The target is the 10 kDa chaperonin from Actinomycetes.

Target sequence: MARSEITAQPTSARDGLELSFESANADGNSVANTGQQVTVVRSSASSDRLVTQVTGGVVRGLALNDPDVTVPAGSTVVLGPWPTIYNQDDGTVHLDYDDETSLEVAVIEVG

Starting nanobody, numbered sequentially along the chain: EVQLVESGGGVVQPGGSLRLSCVASRIIVSESLMAWYRQTPGNQRDWLATIFRSGSTSYADSVKGRFTVSRDNAKNTVYLQMNSLRPEDTALYYCRDKRDNYWGQGTLVTVSS

In silico complex, binder last:
Amino acid sequence: MARSEITAQPTSARDGLELSFESANADGNSVANTGQQVTVVRSSASSDRLVTQVTGGVVRGLALNDPDVTVPAGSTVVLGPWPTIYNQDDGTVHLDYDDETSLEVAVIEVG
Amino acid sequence: EVQLVESGGGVVQPGGSLRLSCVASRIIVSESLMAWYRQTPGNQRDWLATIFRSGSTSYADSVKGRFTVSRDNAKNTVYLQMNSLRPEDTALYYCRDKRDNYWGQGTLVTVSS
């Protein structure tokens, strides 16, 4: 099983961006990370959810910590941007969910 | 071949406690995304708890404060400590590796007088 890749949606100074969301994937999601992206998590869940960015980097022989973000019930939160030092070997960042049900995800390229 | 083997289920009175174990092979639980689910006849599996690679934990509202997920990395085992059990907790309990989407065969918990 594999993570589902989310394609970043570029902003436009002229026209704006109508965000397109996709359902959070049970095996997690991946995003090619340029350091110029934010990830929007929209929840229609009735309870809080936890989203974790799974880091791939090792600094001075130590694995980087995985940042956690609480997404309150029925809320929308914005994650990132993440420095590219957090990227997996393939240049992506990985997102894990405690329970992907009722979560939607969109990625915005800023810049 | 990945295997997840749940154990520790049984019959317990309301208000009682039970600890479930999930022993994993051919994956490392501390590097994976491990979760507990339960299922009653005729229903979908309900998510209960998740333990992340980081050690962070999260719970469904129905079990928050009564159930605790934990792991023992040396034994490659994930636990579900269930306290203050109620008859509605009666179900087949499953361990899941969400990273690779493997399920155990389940362990039955019956809460009745």

Nothing was measured in a lab: all structures and effects on binding here are a model's predictions.

## Variant 1

Leu33→Met changed a CDR1 residue that packed on the target's Asp96. Basically, it pushed predicted binding far downward. No reliable pose emerged, perhaps because flexible, unbranched methionine fitted the spot less snugly.

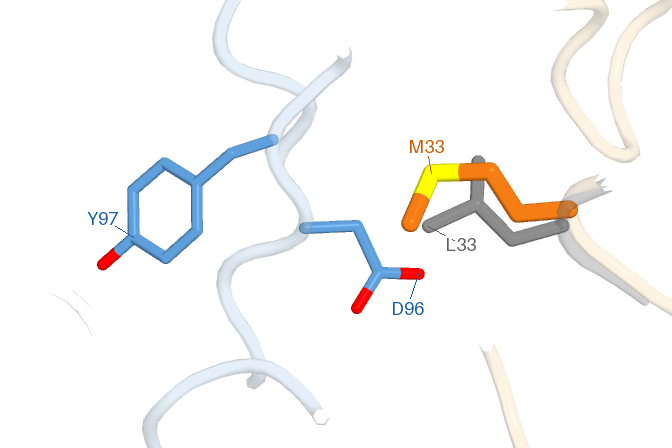
Leu33→Met beside target Asp96 and Tyr97, with the old side chain gray, the new one orange and target residues blue. Throughout, dashed lines are the polar contacts of just the one model drawn; the discussion ignores those that don't recur across predictions.

## Variant 2

Leu33→Gly/Lys98→Ile replaced the same leucine and a CDR3 lysine that formed a salt bridge with target Glu100. The model's call: much worse. The complex was left uncertain. Losing either the packing or the charge pair could have been responsible.

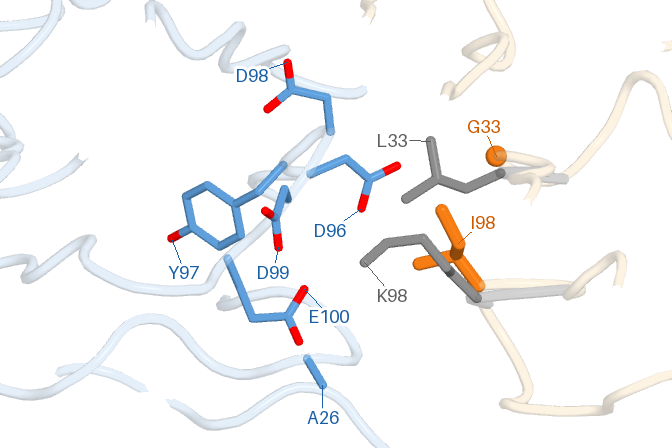
Leu33→Gly/Lys98→Ile overlaid on the earlier pose, near target Asp96 and Glu100.

## Variant 3

Phe52→Leu/Arg53→Met altered CDR2. The phenylalanine packed on target Leu50, Thr52, Asp96, Tyr97 and Asp98, while the arginine hydrogen-bonded to the target's Thr55 backbone and paired with Asp66. The mutations greatly weakened predicted binding. No dependable placement remained, plausibly because a broad ring and a positive charge went at once.

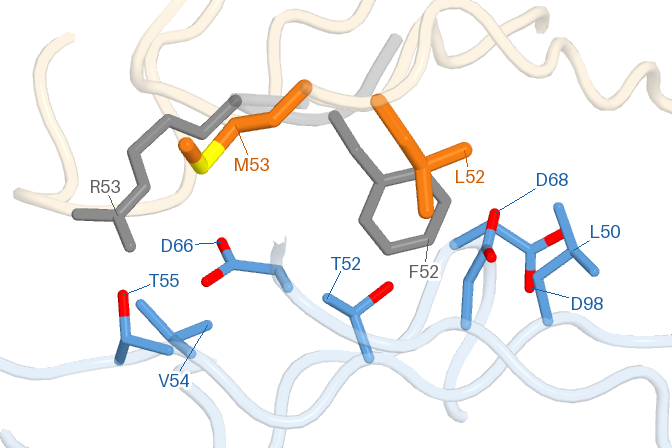
Phe52→Leu/Arg53→Met with target Leu50, Thr52, Thr55, Asp66 and Asp98.

## Variant 4

Ser54→Gly/Thr57→Ala trimmed two CDR2 residues, the serine grazing target Asp66 and Asp68, the threonine grazing target Leu50. This variant's computed binding was far weaker than that of the running best. The model could not settle on a pose, and such faint contacts do not explain why.

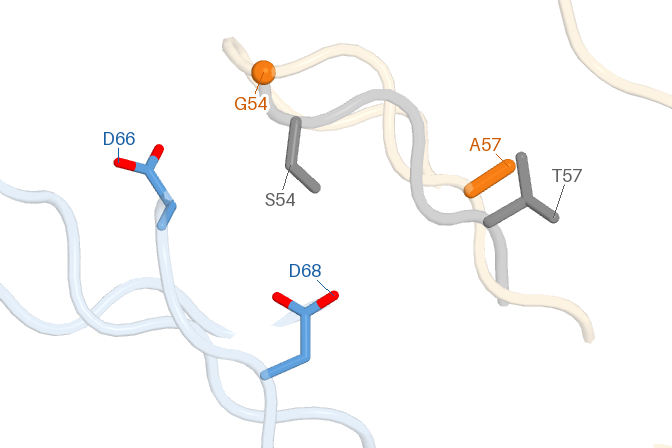
Ser54→Gly/Thr57→Ala near target Asp66 and Asp68.

## Variant 5

Asn101→Tyr enlarged a CDR3 residue that rested against the target's Met1. The predicted consequence was severely weakened binding. With the pose unresolved, crowding by the larger ring is only a guess.

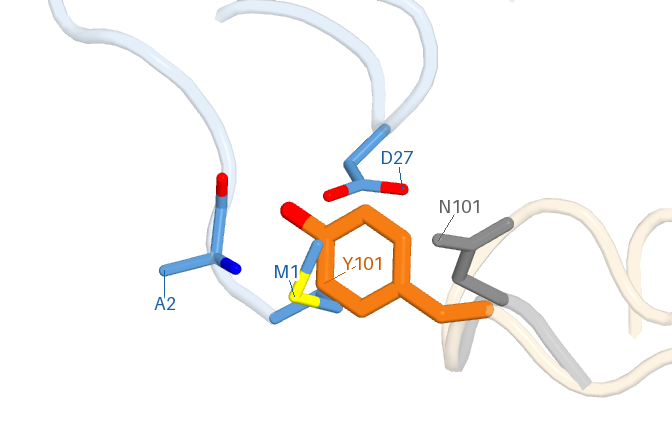
Asn101→Tyr overlaid on the earlier pose, with target Met1, Ala2 and Asp27.

## Variant 6

Ser54→Arg/Arg96→Thr changed the serine near target Asp66 and Asp68, and a CDR3 arginine that brushed target Ala26 and Glu100. In short, the pair drove predicted binding steeply down. No convincing complex formed, although arginine beside two aspartates might look attractive. Neither mutation can be blamed individually.

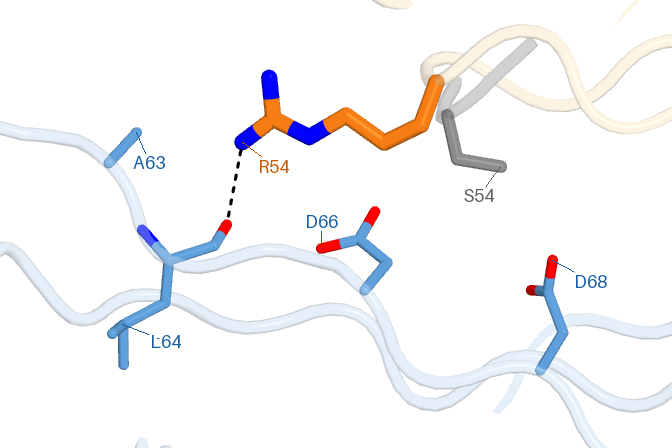
Ser54→Arg near target Leu64, Asp66 and Asp68.

## Variant 7

Leu33→Ile swapped the leucine packed on target Asp96 for its isomer. The computed verdict: better, making this the running best.

Isoleucine still packed on Asp96, but the pose shifted. The binder's framework Tyr37 gained packing and a hydrogen bond with target Asp99. Binder Phe52 lost target Thr52, and binder Ser56 lost its hydrogen bond to target Asp68. Binder Arg53 gave up its salt bridge to target Asp66 and approached the like-charged Arg3. Branching nearer the backbone may have seated the nanobody better overall, though these mixed changes do not establish that.

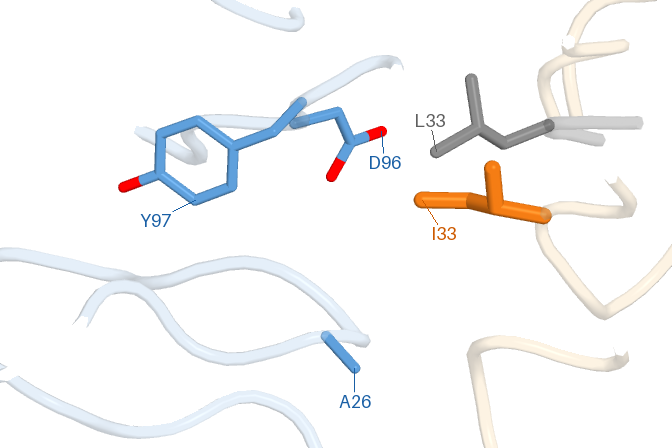
Leu33→Ile with target Ala26, Asp96 and Tyr97.

## Variant 8

Thr50→Val/Arg96→Ser was built on the Ile33 design. The CDR2 threonine packed on target Asp98 and hydrogen-bonded to its backbone, and the arginine now paired with target Glu100. The mutations sharply weakened modelled binding. No trustworthy pose was found. Valine mimics threonine's shape without its hydroxyl, and serine is uncharged, so either lost polar contact might have mattered.

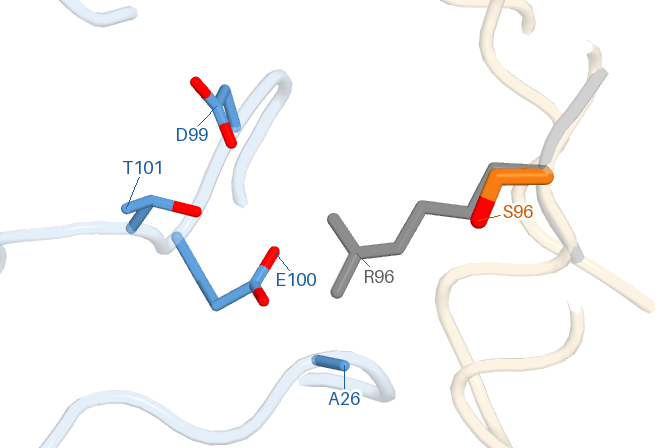
Arg96→Ser overlaid on the earlier pose, near target Asp99 and Glu100.

## Variant 9

Phe52→Lys replaced the ring lying on target Asp96, Tyr97 and Asp98. Predicted binding fell far below that of the running best, with no clear docking position. Despite the nearby acids, this site probably needed a flat packing surface more than a charge, which would also fit the earlier leucine variant.

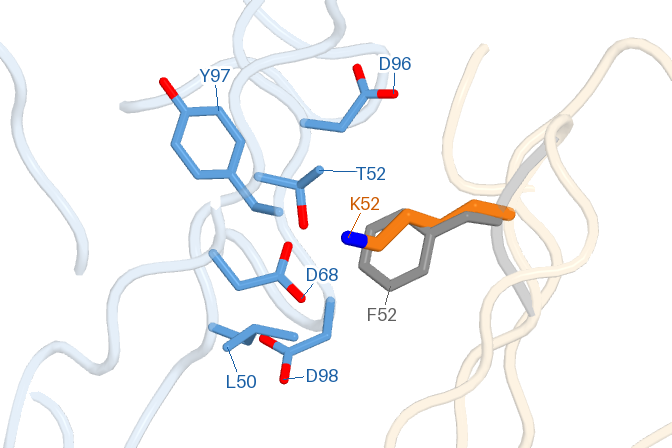
Phe52→Lys overlaid on the earlier pose, with target Asp96, Tyr97 and Asp98.

## Variant 10

Ile33→Arg put a positive charge where isoleucine packed on target Asp96. The result was a large loss of predicted binding. A salt bridge was conceivable, but no firm pose appeared. Together with the methionine and glycine variants, this suggested a preference for a compact, branched hydrophobic side chain.

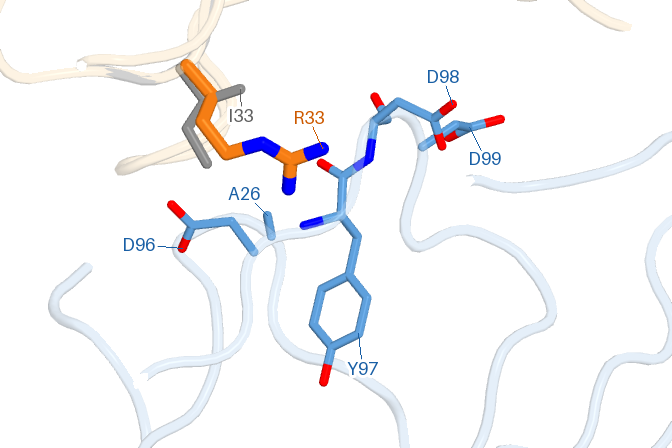
Ile33→Arg overlaid on the earlier pose, near target Asp96 and Tyr97.

## Variant 11

Lys98→Leu/Arg99→Lys changed two CDR3 neighbors. The lysine packed on target Ala26, hydrogen-bonded to its backbone and paired with Glu100. The arginine packed on target Asp27 and shared a backbone hydrogen bond with Met1. Basically, predicted binding plunged, leaving the arrangement undefined. Leucine could not supply lysine's polar contacts, although the second mutation may also have contributed.

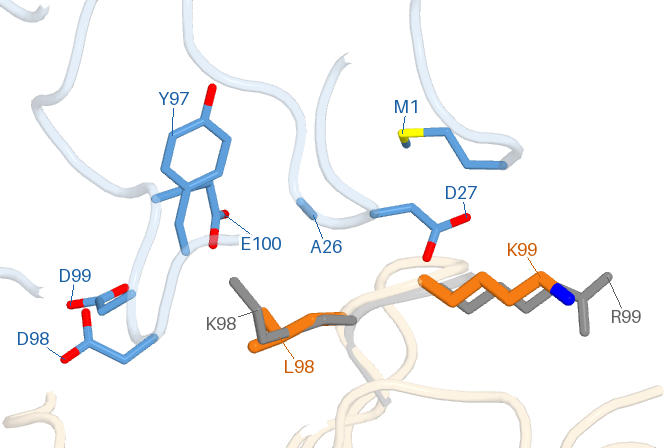
Lys98→Leu/Arg99→Lys overlaid on the earlier pose, with target Met1, Ala26, Asp27 and Glu100.

## Variant 12

Arg96→Tyr/Lys98→Arg replaced both binder residues that formed salt bridges with target Glu100. The model's call: far worse. It offered no credible pose. Keeping a charge at position 98 was not enough, whether because of arginine's different shape or the tyrosine at 96.

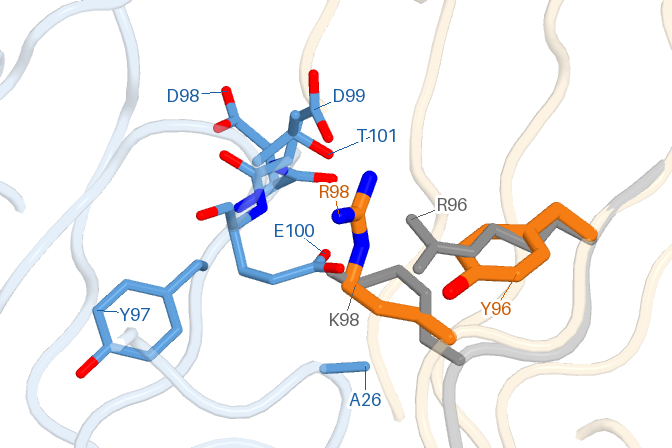
Arg96→Tyr/Lys98→Arg overlaid on the earlier pose, near target Ala26 and Glu100.

## Variant 13

Arg96→Pro changed just one of those partners of target Glu100. It greatly weakened predicted binding, and the nanobody's placement became unclear. Proline removes the charge and constrains the backbone, so it may also have distorted the base of CDR3.

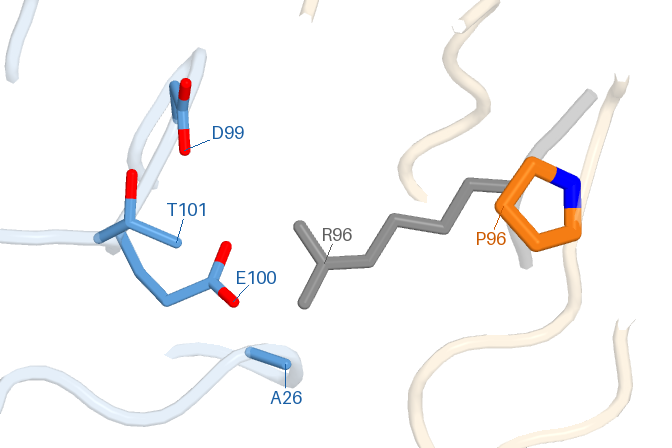
Arg96→Pro with target Ala26, Asp99 and Glu100.

## Variant 14

Lys98→Met changed the other partner, which also contacted target Ala26. Binding was expected to be much weaker than for the running best, and no pose stood out. Methionine approximates lysine's shape without its charged amine, pointing to that group as important, in line with the isoleucine and leucine variants.

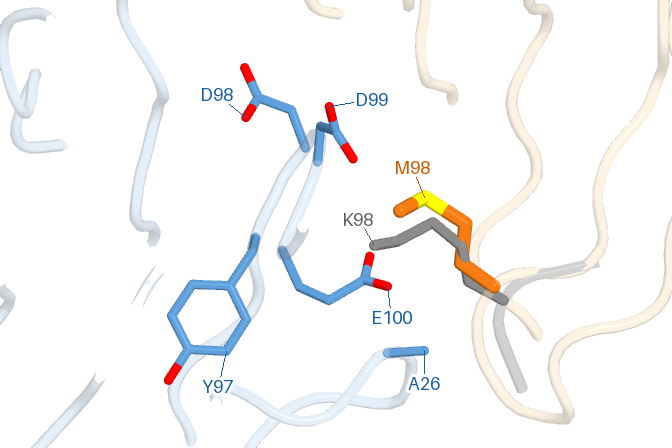
Lys98→Met overlaid on the earlier pose, near target Ala26 and Glu100.

## Variant 15

Arg96→Lys/Asp100→Tyr altered the arginine paired with target Glu100 and a CDR3 aspartate that only skimmed target Met1. The computed consequence was heavily weakened binding, without a well-defined complex. Lysine might have lacked arginine's reach, or tyrosine might have disturbed the loop.

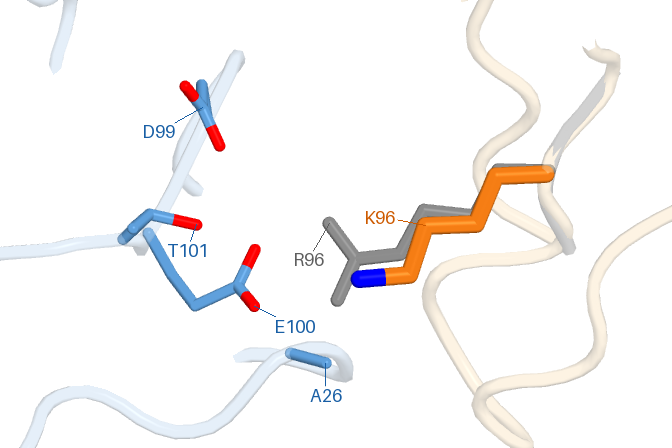
Arg96→Lys overlaid on the earlier pose, near target Asp99 and Glu100.

## Variant 16

Arg99→Gln/Asn101→Asp replaced the arginine touching target Met1 and Asp27, and an asparagine that now had no steady contact. Put simply, this pushed predicted binding a long way down.

Gln99 kept both the backbone hydrogen bond to Met1 and the packing on Asp27, and Asp101 packed on Met1, so the contacts do not explain the drop. Making CDR3 more negative against an acidic surface is a plausible cause.

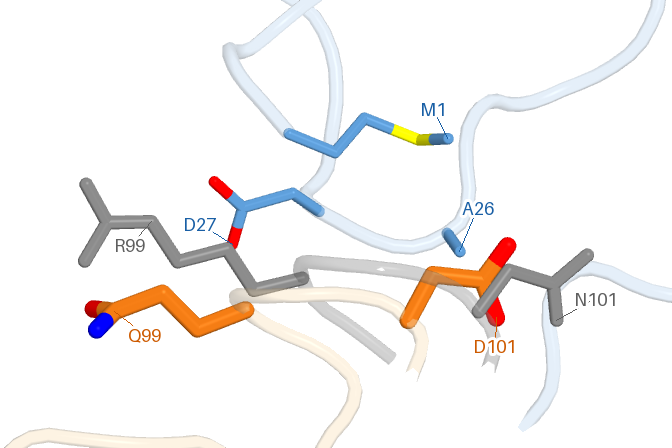
Arg99→Gln/Asn101→Asp with target Met1, Ala26 and Asp27.

## Variant 17

Ser56→Gln/Asn101→Ser changed one residue each in CDR2 and CDR3, neither in steady contact with the target. The predicted verdict: better, and both mutations were kept.

Gln56 packed on target Leu50, and Ser101 hydrogen-bonded to target Asp27. The pose shifted again. Binder Arg53 regained its bonds to the target's Thr55 backbone and Asp66, Phe52 traded target Asp96 for Thr52, and Tyr37 lost target Asp99. Glutamine's reach and serine's small hydroxyl probably turned idle positions into useful ones, though their separate contributions are unknown.

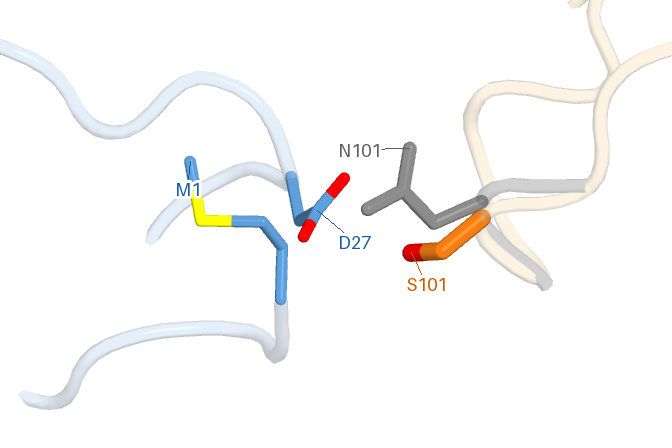
Asn101→Ser with target Met1 and Asp27, the old binder overlaid on the new pose.

## What this target wants

The best design overall carried Leu33→Ile/Ser56→Gln/Asn101→Ser. It had a confidently modelled interface and far better predicted binding than the start.

Final sequence: EVQLVESGGGVVQPGGSLRLSCVASRIIVSESIMAWYRQTPGNQRDWLATIFRSGQTSYADSVKGRFTVSRDNAKNTVYLQMNSLRPEDTALYYCRDKRDSYWGQGTLVTVSS

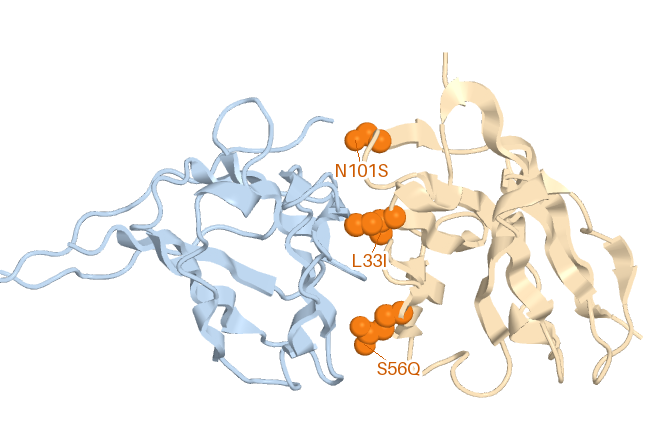
The final complex, with the target pale blue, the binder pale orange and the changed side chains as orange spheres.

The predictions favor a binder that meets this acidic surface with well-placed positive charges. In the final model, binder Arg53 paired with target Asp66, Arg96 with Asp27, Lys98 with Glu100, and Arg99 with Asp96.

They also favor close packing: branched Ile33 on target Asp96, and aromatic Phe52 across target Leu50, Thr52, Tyr97 and Asp98. Binder Trp47, Thr50 and Ser58 surrounded that same Asp98 with packing and hydrogen bonds. Neutral polar residues completed the interface, with binder Ser54 bonding to target Asp68, Gln56 reaching Leu50 and Ser101 bonding to Asp27.

The predictions argue against removing CDR3's positive charges, putting tyrosine at binder position 101, or placing long charged side chains at positions 33 and 52 merely because target acids lie nearby.